# A nanobody interface with the chemotaxis protein CheX

The target is CheX, a chemotaxis protein from Sulfuricurvum sp. The site is mostly helical, combining nonpolar side chains with acidic and other polar ones.

Target sequence: MMLTYILKAAENFCIHQIRLPHQIITEFPKKRTLLAYLDIEAHDGEKYRTYIGCDETLLLCISEIFLGQEITDTETLRDMLLETTNMIVGSAKVLCEEDNCNTFNISTPHLLDSDSLDMPFDKYNTIHIADGEIFMALKAL

Starting nanobody: QVQLQESGGGLVQPGGSLRLSCAASGTSISLNPLGWYRQAPGKERELVASIFPFANTAYAESVEGRFTISRDNVKNTLYLQMNSLKPEDTAMYYCRDYVTDSWGQGTQVTVSS

The two are predicted to dock like this:
């Protein structure tokens, strides 16, 4: 299942990039969540929209890790959400290929201007890490 | 198999310049966030510069204005142009592909009189 690889990639992101303890839960995020999405196409022609969400506090932490400095502007946070989405789903593709699964192509990520999670997701998971949250979801297209 | 191979290190006098290269194979780096890190003896590995498909490039404060990160998608190669080198820049330099979580083996830069 595609979400399994995305979840594993998000866990690896927590372990290797953020380097703090994390916990997987099946509930929606409790904090305000900024969302991005990208579309994937499996080799069998199935298409999915993949969503990655983060709260603002965690995005600041991620940004400082990859930019090496404190940031104070919303535009940089939104760019780093796109980068986080790209990193997690791109890593999921690598994990899938290592397992000899039916791999997939990835589109460019885009921001959602809505922070509402009241949308028809097929599957989702949330990771708690420090006092932040990473949301990931999948919707068949 | 993804491999990253650094080159271009060496011995240089203070004020000199070097250009590091990181050749990637087994993956395309054109849309991947990438970084250069360095590790001086007895110190932790530290971020030097990052290049992103969607965000602006970023530099550690200690190298800003002196170092330039760039990539050549045709050659599938990441670069670090290092100008006005100082003895404190002496370190082993590593490239990293953030998507594949891959590191190169490193290239030594030594800035010495």
């Amino acid at each position: 299942m595609m979400l399994t690889y995305i979840l594993k990639a998000a866990e690896n992101f927590c372990i290797h990039q953020i380097r703090l303890p994390h916990q997987i839960i099946t509930e929606f995020p409790k904090k305000r969540t900024l969302l991005a999405y990208l579309d994937i196409e499996a080799h069998d022609g199935e298409k999915y929209r993949t969503y990655i969400g983060c709260d603002e506090t965690l995005l600041l932490c991620i940004s400082e890790i990859f930019l090496g400095q404190e940031i104070t502007d919303t535009e940089t946070l939104r760019d780093m959400l796109l980068e986080t989405t790209n990193m997690i789903v791109g890593s999921a593709k690598v994990l899938c290929e290592e397992d000899n699964c039916n791999t997939f192509n990835i589109s460019t990520p885009h921001l959602l201007d809505s922070d509402s999670l009241d949308m028809p997701f097929d599957k989702y998971n949330t990771i708690h890490i420090a006092d932040g949250e990473i949301f990931m979801a999948l919707k068949a297209l | 198999q993804v491999q990253l191979q650094e080159s271009g290190g060496g011995l240089v006098q203070p004020g000199g310049s070097l250009r590091l290269s990181c050749a990637a194979s087994g993956t395309s780096i054109s849309l991947n966030p990438l970084g250069w890190y360095r590790q001086a003896p007895g110190k932790e590995r530290e971020l030097v510069a990052s290049i992103f498909p969607f965000a602006n490039t970023a530099y550690a404060e200690s190298v800003e204005g002196r170092f330039t990160i760039s990539r050549d998608n045709v050659k599938n190669t990441l670069y670090l142009q290092m100008n006005s080198l100082k003895p404190e820049d002496t370190a082993m330099y590593y490239c990293r592909d953030y998507v594949t979580d891959s590191w190169g083996q490193g290239t030594q830069v030594t800035v010495s009189s």

Structures and binding effects here all come from prediction, not measurement. Numbering runs sequentially along each chain, without an antibody scheme. Each trial mutates the best nanobody so far, called the reference.

## Around target E83 and M87

What happens when P33A and A55V are made together? Binder P33 in CDR1 rests on target M87, while A55 in CDR2 hydrogen-bonds through its backbone to target E83. The variant is a better predicted binder and becomes the reference. A33 keeps the M87 contact, and V55 nestles against target L67, D79, M80 and E83. Valine probably covers more nonpolar surface, though neither mutation is isolated.

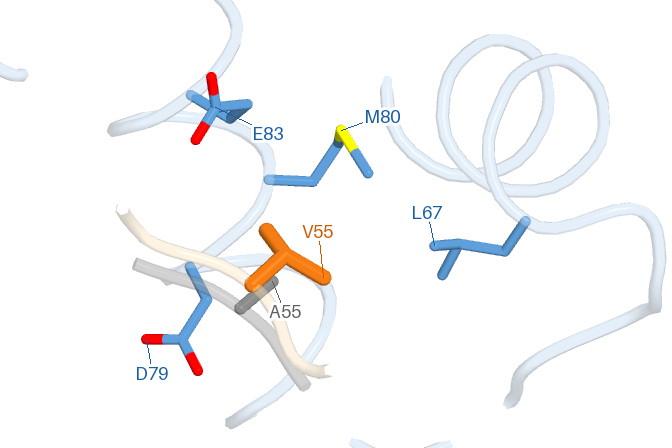
A55V beside target L67, D79, M80 and E83, with the old side chain gray, the new one orange and target residues blue. Dashes in these pictures mark polar contacts in a single prediction; the text follows the consensus of the predictions, so the two can differ.

How do S50F and P53R fare in CDR2? Binder S50 hydrogen-bonds to the backbone of target F66, and P53 leans on target E83. The pair is predicted to be deleterious. R53 forms hydrogen bonds with target E83, N86 and T108, but F50 only presses against F66. Losing the serine's bond may outweigh those gains.

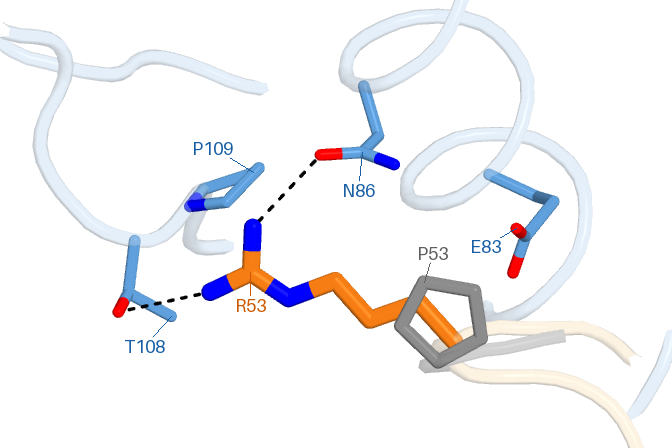
P53R with target E83, N86, T108 and P109.

What does T100S do in CDR3? The threonine only grazes target V94. The mutation is predicted to be neutral and is not kept. Serine sits against V94, while binder F54 loses contact with target T108. The threonine's methyl group seems to matter little.

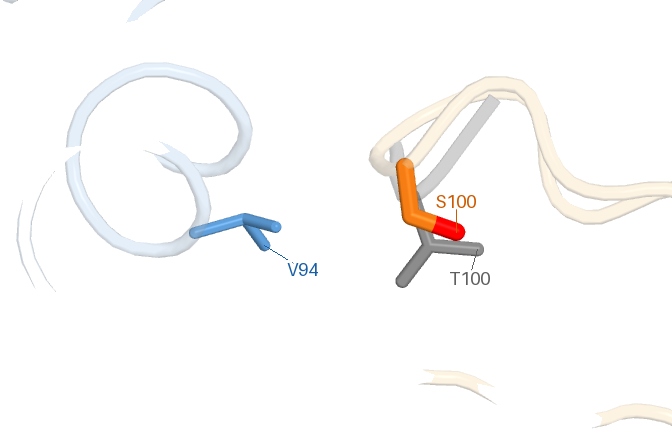
T100S next to target V94.

## CDR2 and its neighbors along target F66 and L67

What follows from F52Y with Y59T? Binder F52 lies against target F66, L67 and E83, whereas Y59 just brushes target L67 and Q69. This variant is expected to be a much weaker binder, and no reliable complex emerges. A hydroxyl may be hard to accommodate at the largely nonpolar position 52, but Y59T could also be responsible.

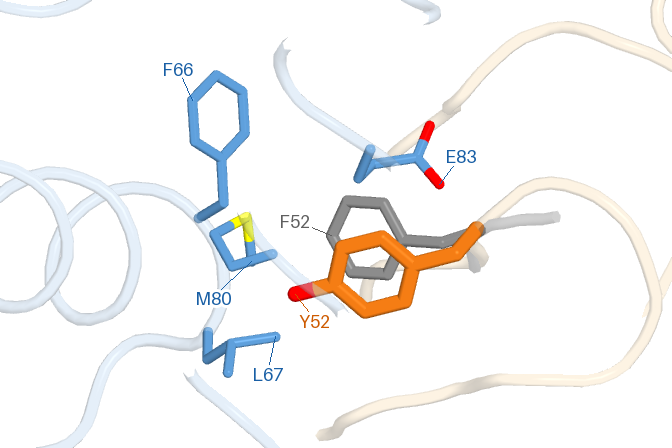
F52Y, overlaid on the reference pose, with target F66, L67, M80 and E83.

And P53K with Y59F? Binder P53 contacts target E83, and Y59 lies at the fringe near L67 and Q69. Predicted binding is about the same, so the reference stands. K53 makes a backbone hydrogen bond to E83, and F59 has no consistent partner. The tyrosine's hydroxyl appears dispensable.

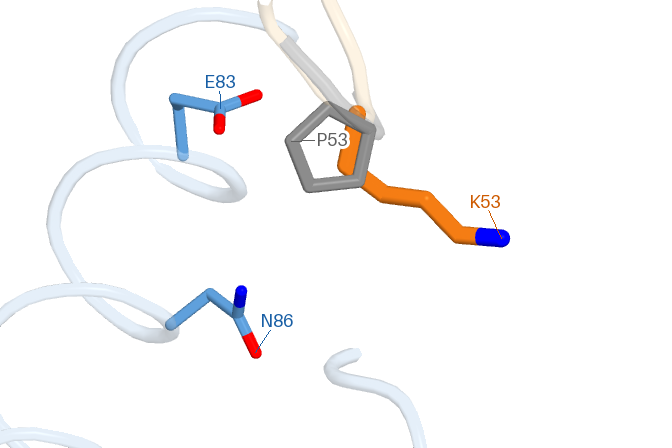
P53K near target E83 and N86.

What is the effect of L31I plus F52N? The backbone of binder L31 in CDR1 bonds to target N86, and the F52 ring meets F66, L67 and E83. The pair is predicted to destabilize the complex severely, leaving the binding mode uncertain. Small, polar asparagine probably cannot replace the ring's packing, although isoleucine may share the blame.

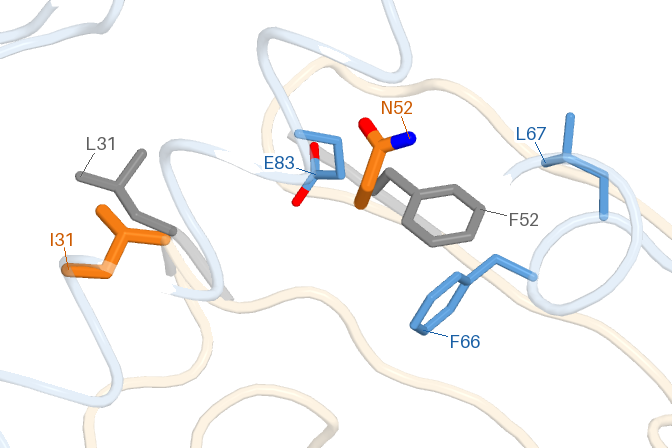
F52N and L31I, overlaid on the reference pose, with target F66, L67 and E83.

What about V55S alone? The valine touches target L67, D79, M80 and E83. Serine makes a far poorer predicted binder. It hydrogen-bonds to E83 and still meets D79, but lets go of L67 and M80. Nonpolar coverage here seems worth more than added hydrogen bonds.

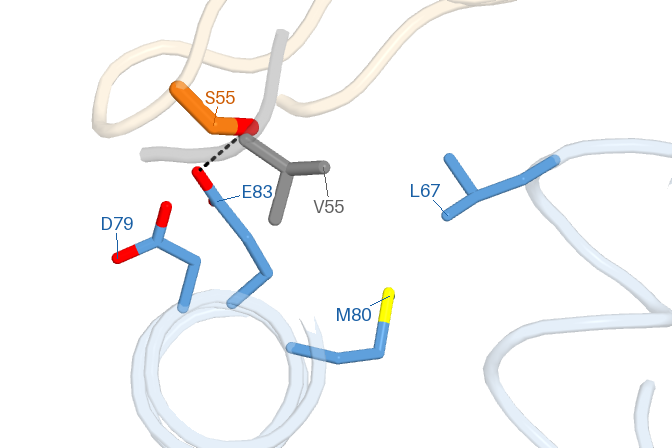
V55S among target L67, D79, M80 and E83.

Where do P53Y and R96T lead? Binder P53 sits on target E83, and R96 in CDR3 hardly reaches target Q17. Together they are predicted to be neutral and are set aside. Y53 bonds to E83 through its backbone, and T96 makes no lasting contact. Unless the effects cancel, neither side chain contributes much.

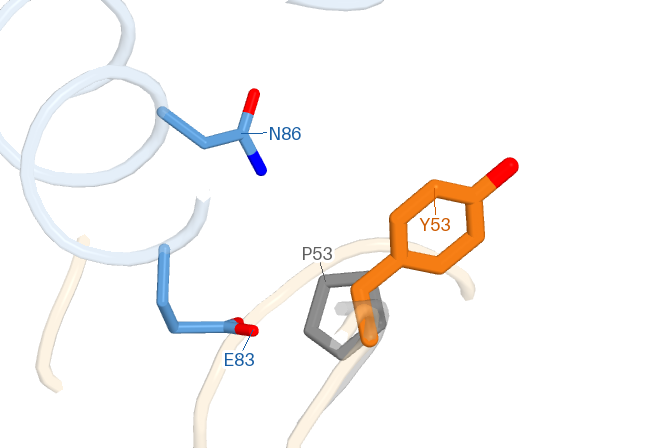
P53Y near target E83 and N86.

How does the complex respond to N56Y and Y98H? Binder N56 in CDR2 skims target L67, while Y98 in CDR3 lies against target Q17 and F66. The pair is predicted to be strongly deleterious, with no trustworthy placement of the nanobody. Histidine may cover F66 less well, or tyrosine may crowd position 56.

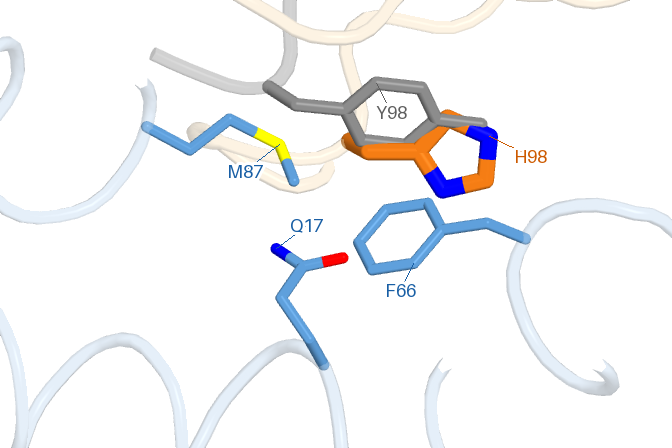
Y98H with target Q17, F66 and M87.

What comes of L31S with A58W? Binder L31 offers its backbone to target N86, and A58 in CDR2 abuts target L67. A much weaker binder is expected. S31 retains the N86 bond, while W58 hydrogen-bonds to the backbone of L67 and touches L67 and G68. These contacts do not explain the decline.

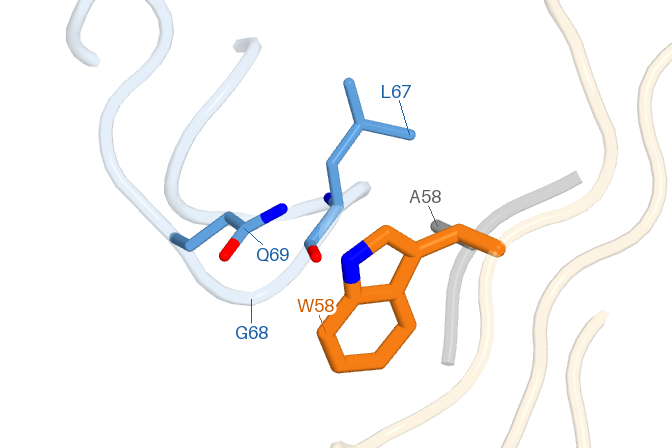
A58W beside target L67, G68 and Q69.

How do S50F and A58I behave together? Binder S50 bonds to the backbone of target F66, with A58 against neighboring L67. The result is a far poorer predicted binder whose pose is in doubt. Both positions have now been enlarged twice with unfavorable predictions, suggesting limited room, though always alongside another mutation.

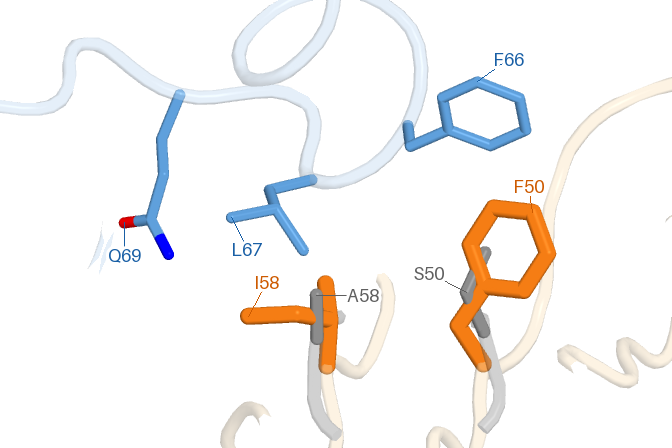
A58I and S50F with target F66, L67 and Q69.

What if P53K accompanies V55Y? Binder P53 touches target E83, and V55 spans L67, D79, M80 and E83. Predicted binding is essentially unchanged, and the reference stays. Both new residues bond to E83 through their backbones, and Y55 covers target L67, T76, D79 and M80. Unlike serine, tyrosine preserves the L67 and M80 contacts, which may explain why it is tolerated.

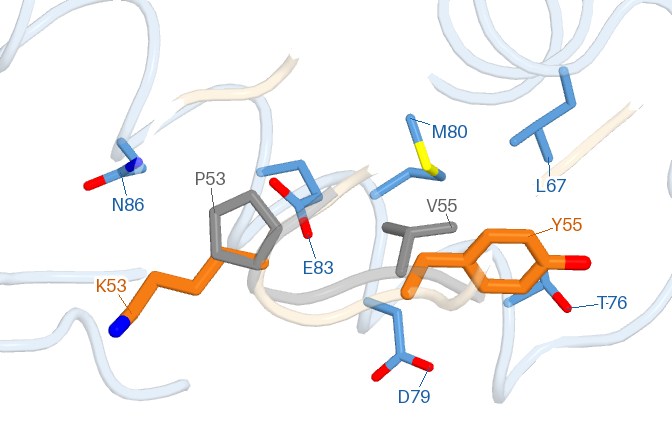
V55Y and P53K with target L67, T76, D79, M80, E83 and N86.

## The rim near target T76 and H16

What does N56K do by itself? The asparagine makes only glancing contact with target L67. The mutation is predicted to be beneficial and is carried forward. Lysine lightly touches target L67, I71 and T76, too little to explain the gain. Attraction to nearby acidic residues, such as target D73, is one possibility.

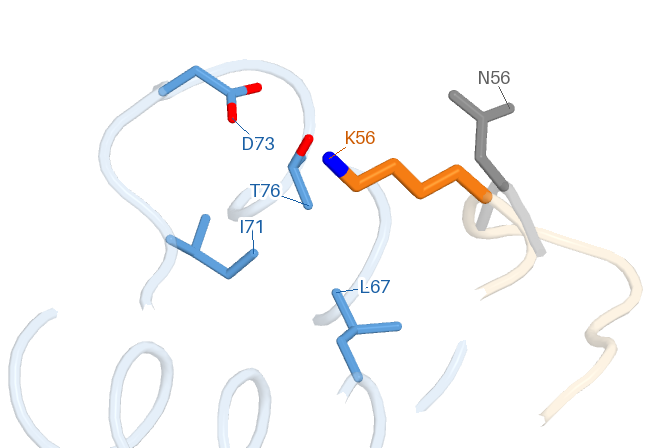
N56K near target L67, I71, D73 and T76.

What happens with P53I and K56I? Binder P53 rests on target E83, and K56 brushes L67, I71 and T76. The pair is predicted to destabilize the complex and is dropped. I53 makes a backbone bond to E83, but I56 has no stable contact. Binder F54 also loses its packing on target N86, and V55 on L67 and E83. Removing the lysine or shifting the loop could account for the result.

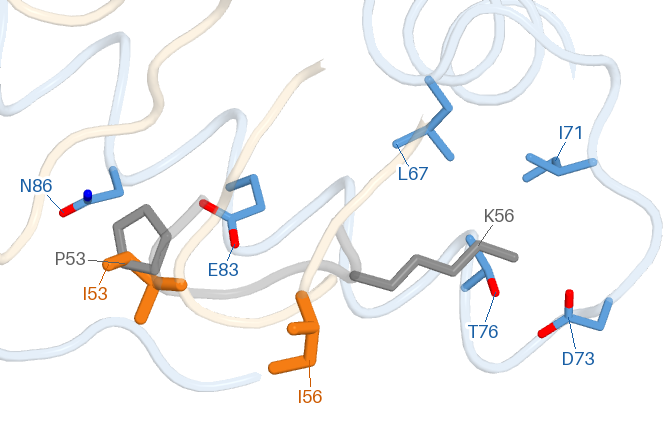
P53I and K56I with target L67, I71, D73, T76, E83 and N86.

How do P53L and D101L affect the interface? Binder P53 contacts target E83, while D101 in CDR3 touches and hydrogen-bonds to target H16. The variant is expected to be a stronger binder and becomes the reference. L101 trades that bond for packing against target H16 and Q17, and L53 bonds to E83 through its backbone. Every replacement at 53 makes that bond, whatever the outcome, so L101 is a plausible but unproven source of the gain.

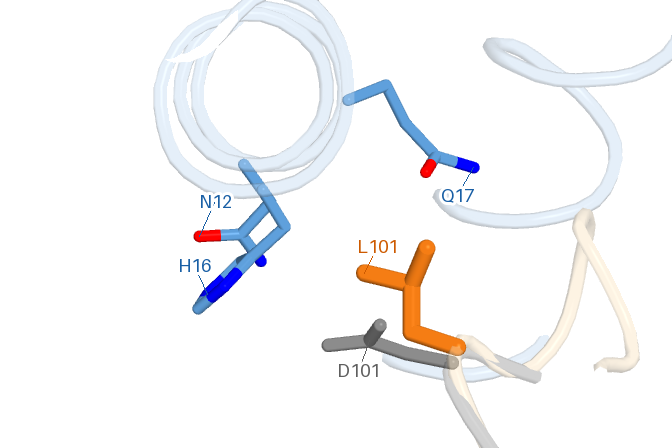
D101L beside target N12, H16 and Q17.

## The whole interface

The best design carries P33A, P53L, A55V, N56K and D101L, and is a far better predicted binder than the start, with a confidently modelled interface.

Final nanobody: QVQLQESGGGLVQPGGSLRLSCAASGTSISLNALGWYRQAPGKERELVASIFLFVKTAYAESVEGRFTISRDNVKNTLYLQMNSLKPEDTAMYYCRDYVTLSWGQGTQVTVSS

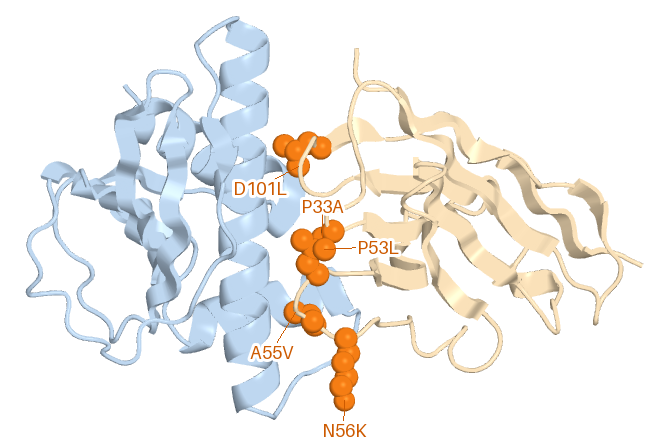
The final complex, with the target pale blue, the binder pale orange and side chains that differ from the start as orange spheres.

The predictions favor nonpolar coverage of target F66, L67, M80 and M87, supplied by binder F52, V55 and Y98, with F54 reaching toward target L82 and P109. Backbone hydrogen bonds from binder positions 53 to 55 engage target E83. Position 55 suits valine and appears to tolerate tyrosine, but serine is best avoided. At the rim, lysine is favored at 56 and probably leucine at 101, while 53 accepts varied side chains.

Paired mutations argue more tentatively for keeping L31, F52 and Y98, and against bulky replacements for S50 and A58. Throughout, extra hydrogen bonds alone are a poor guide to predicted affinity.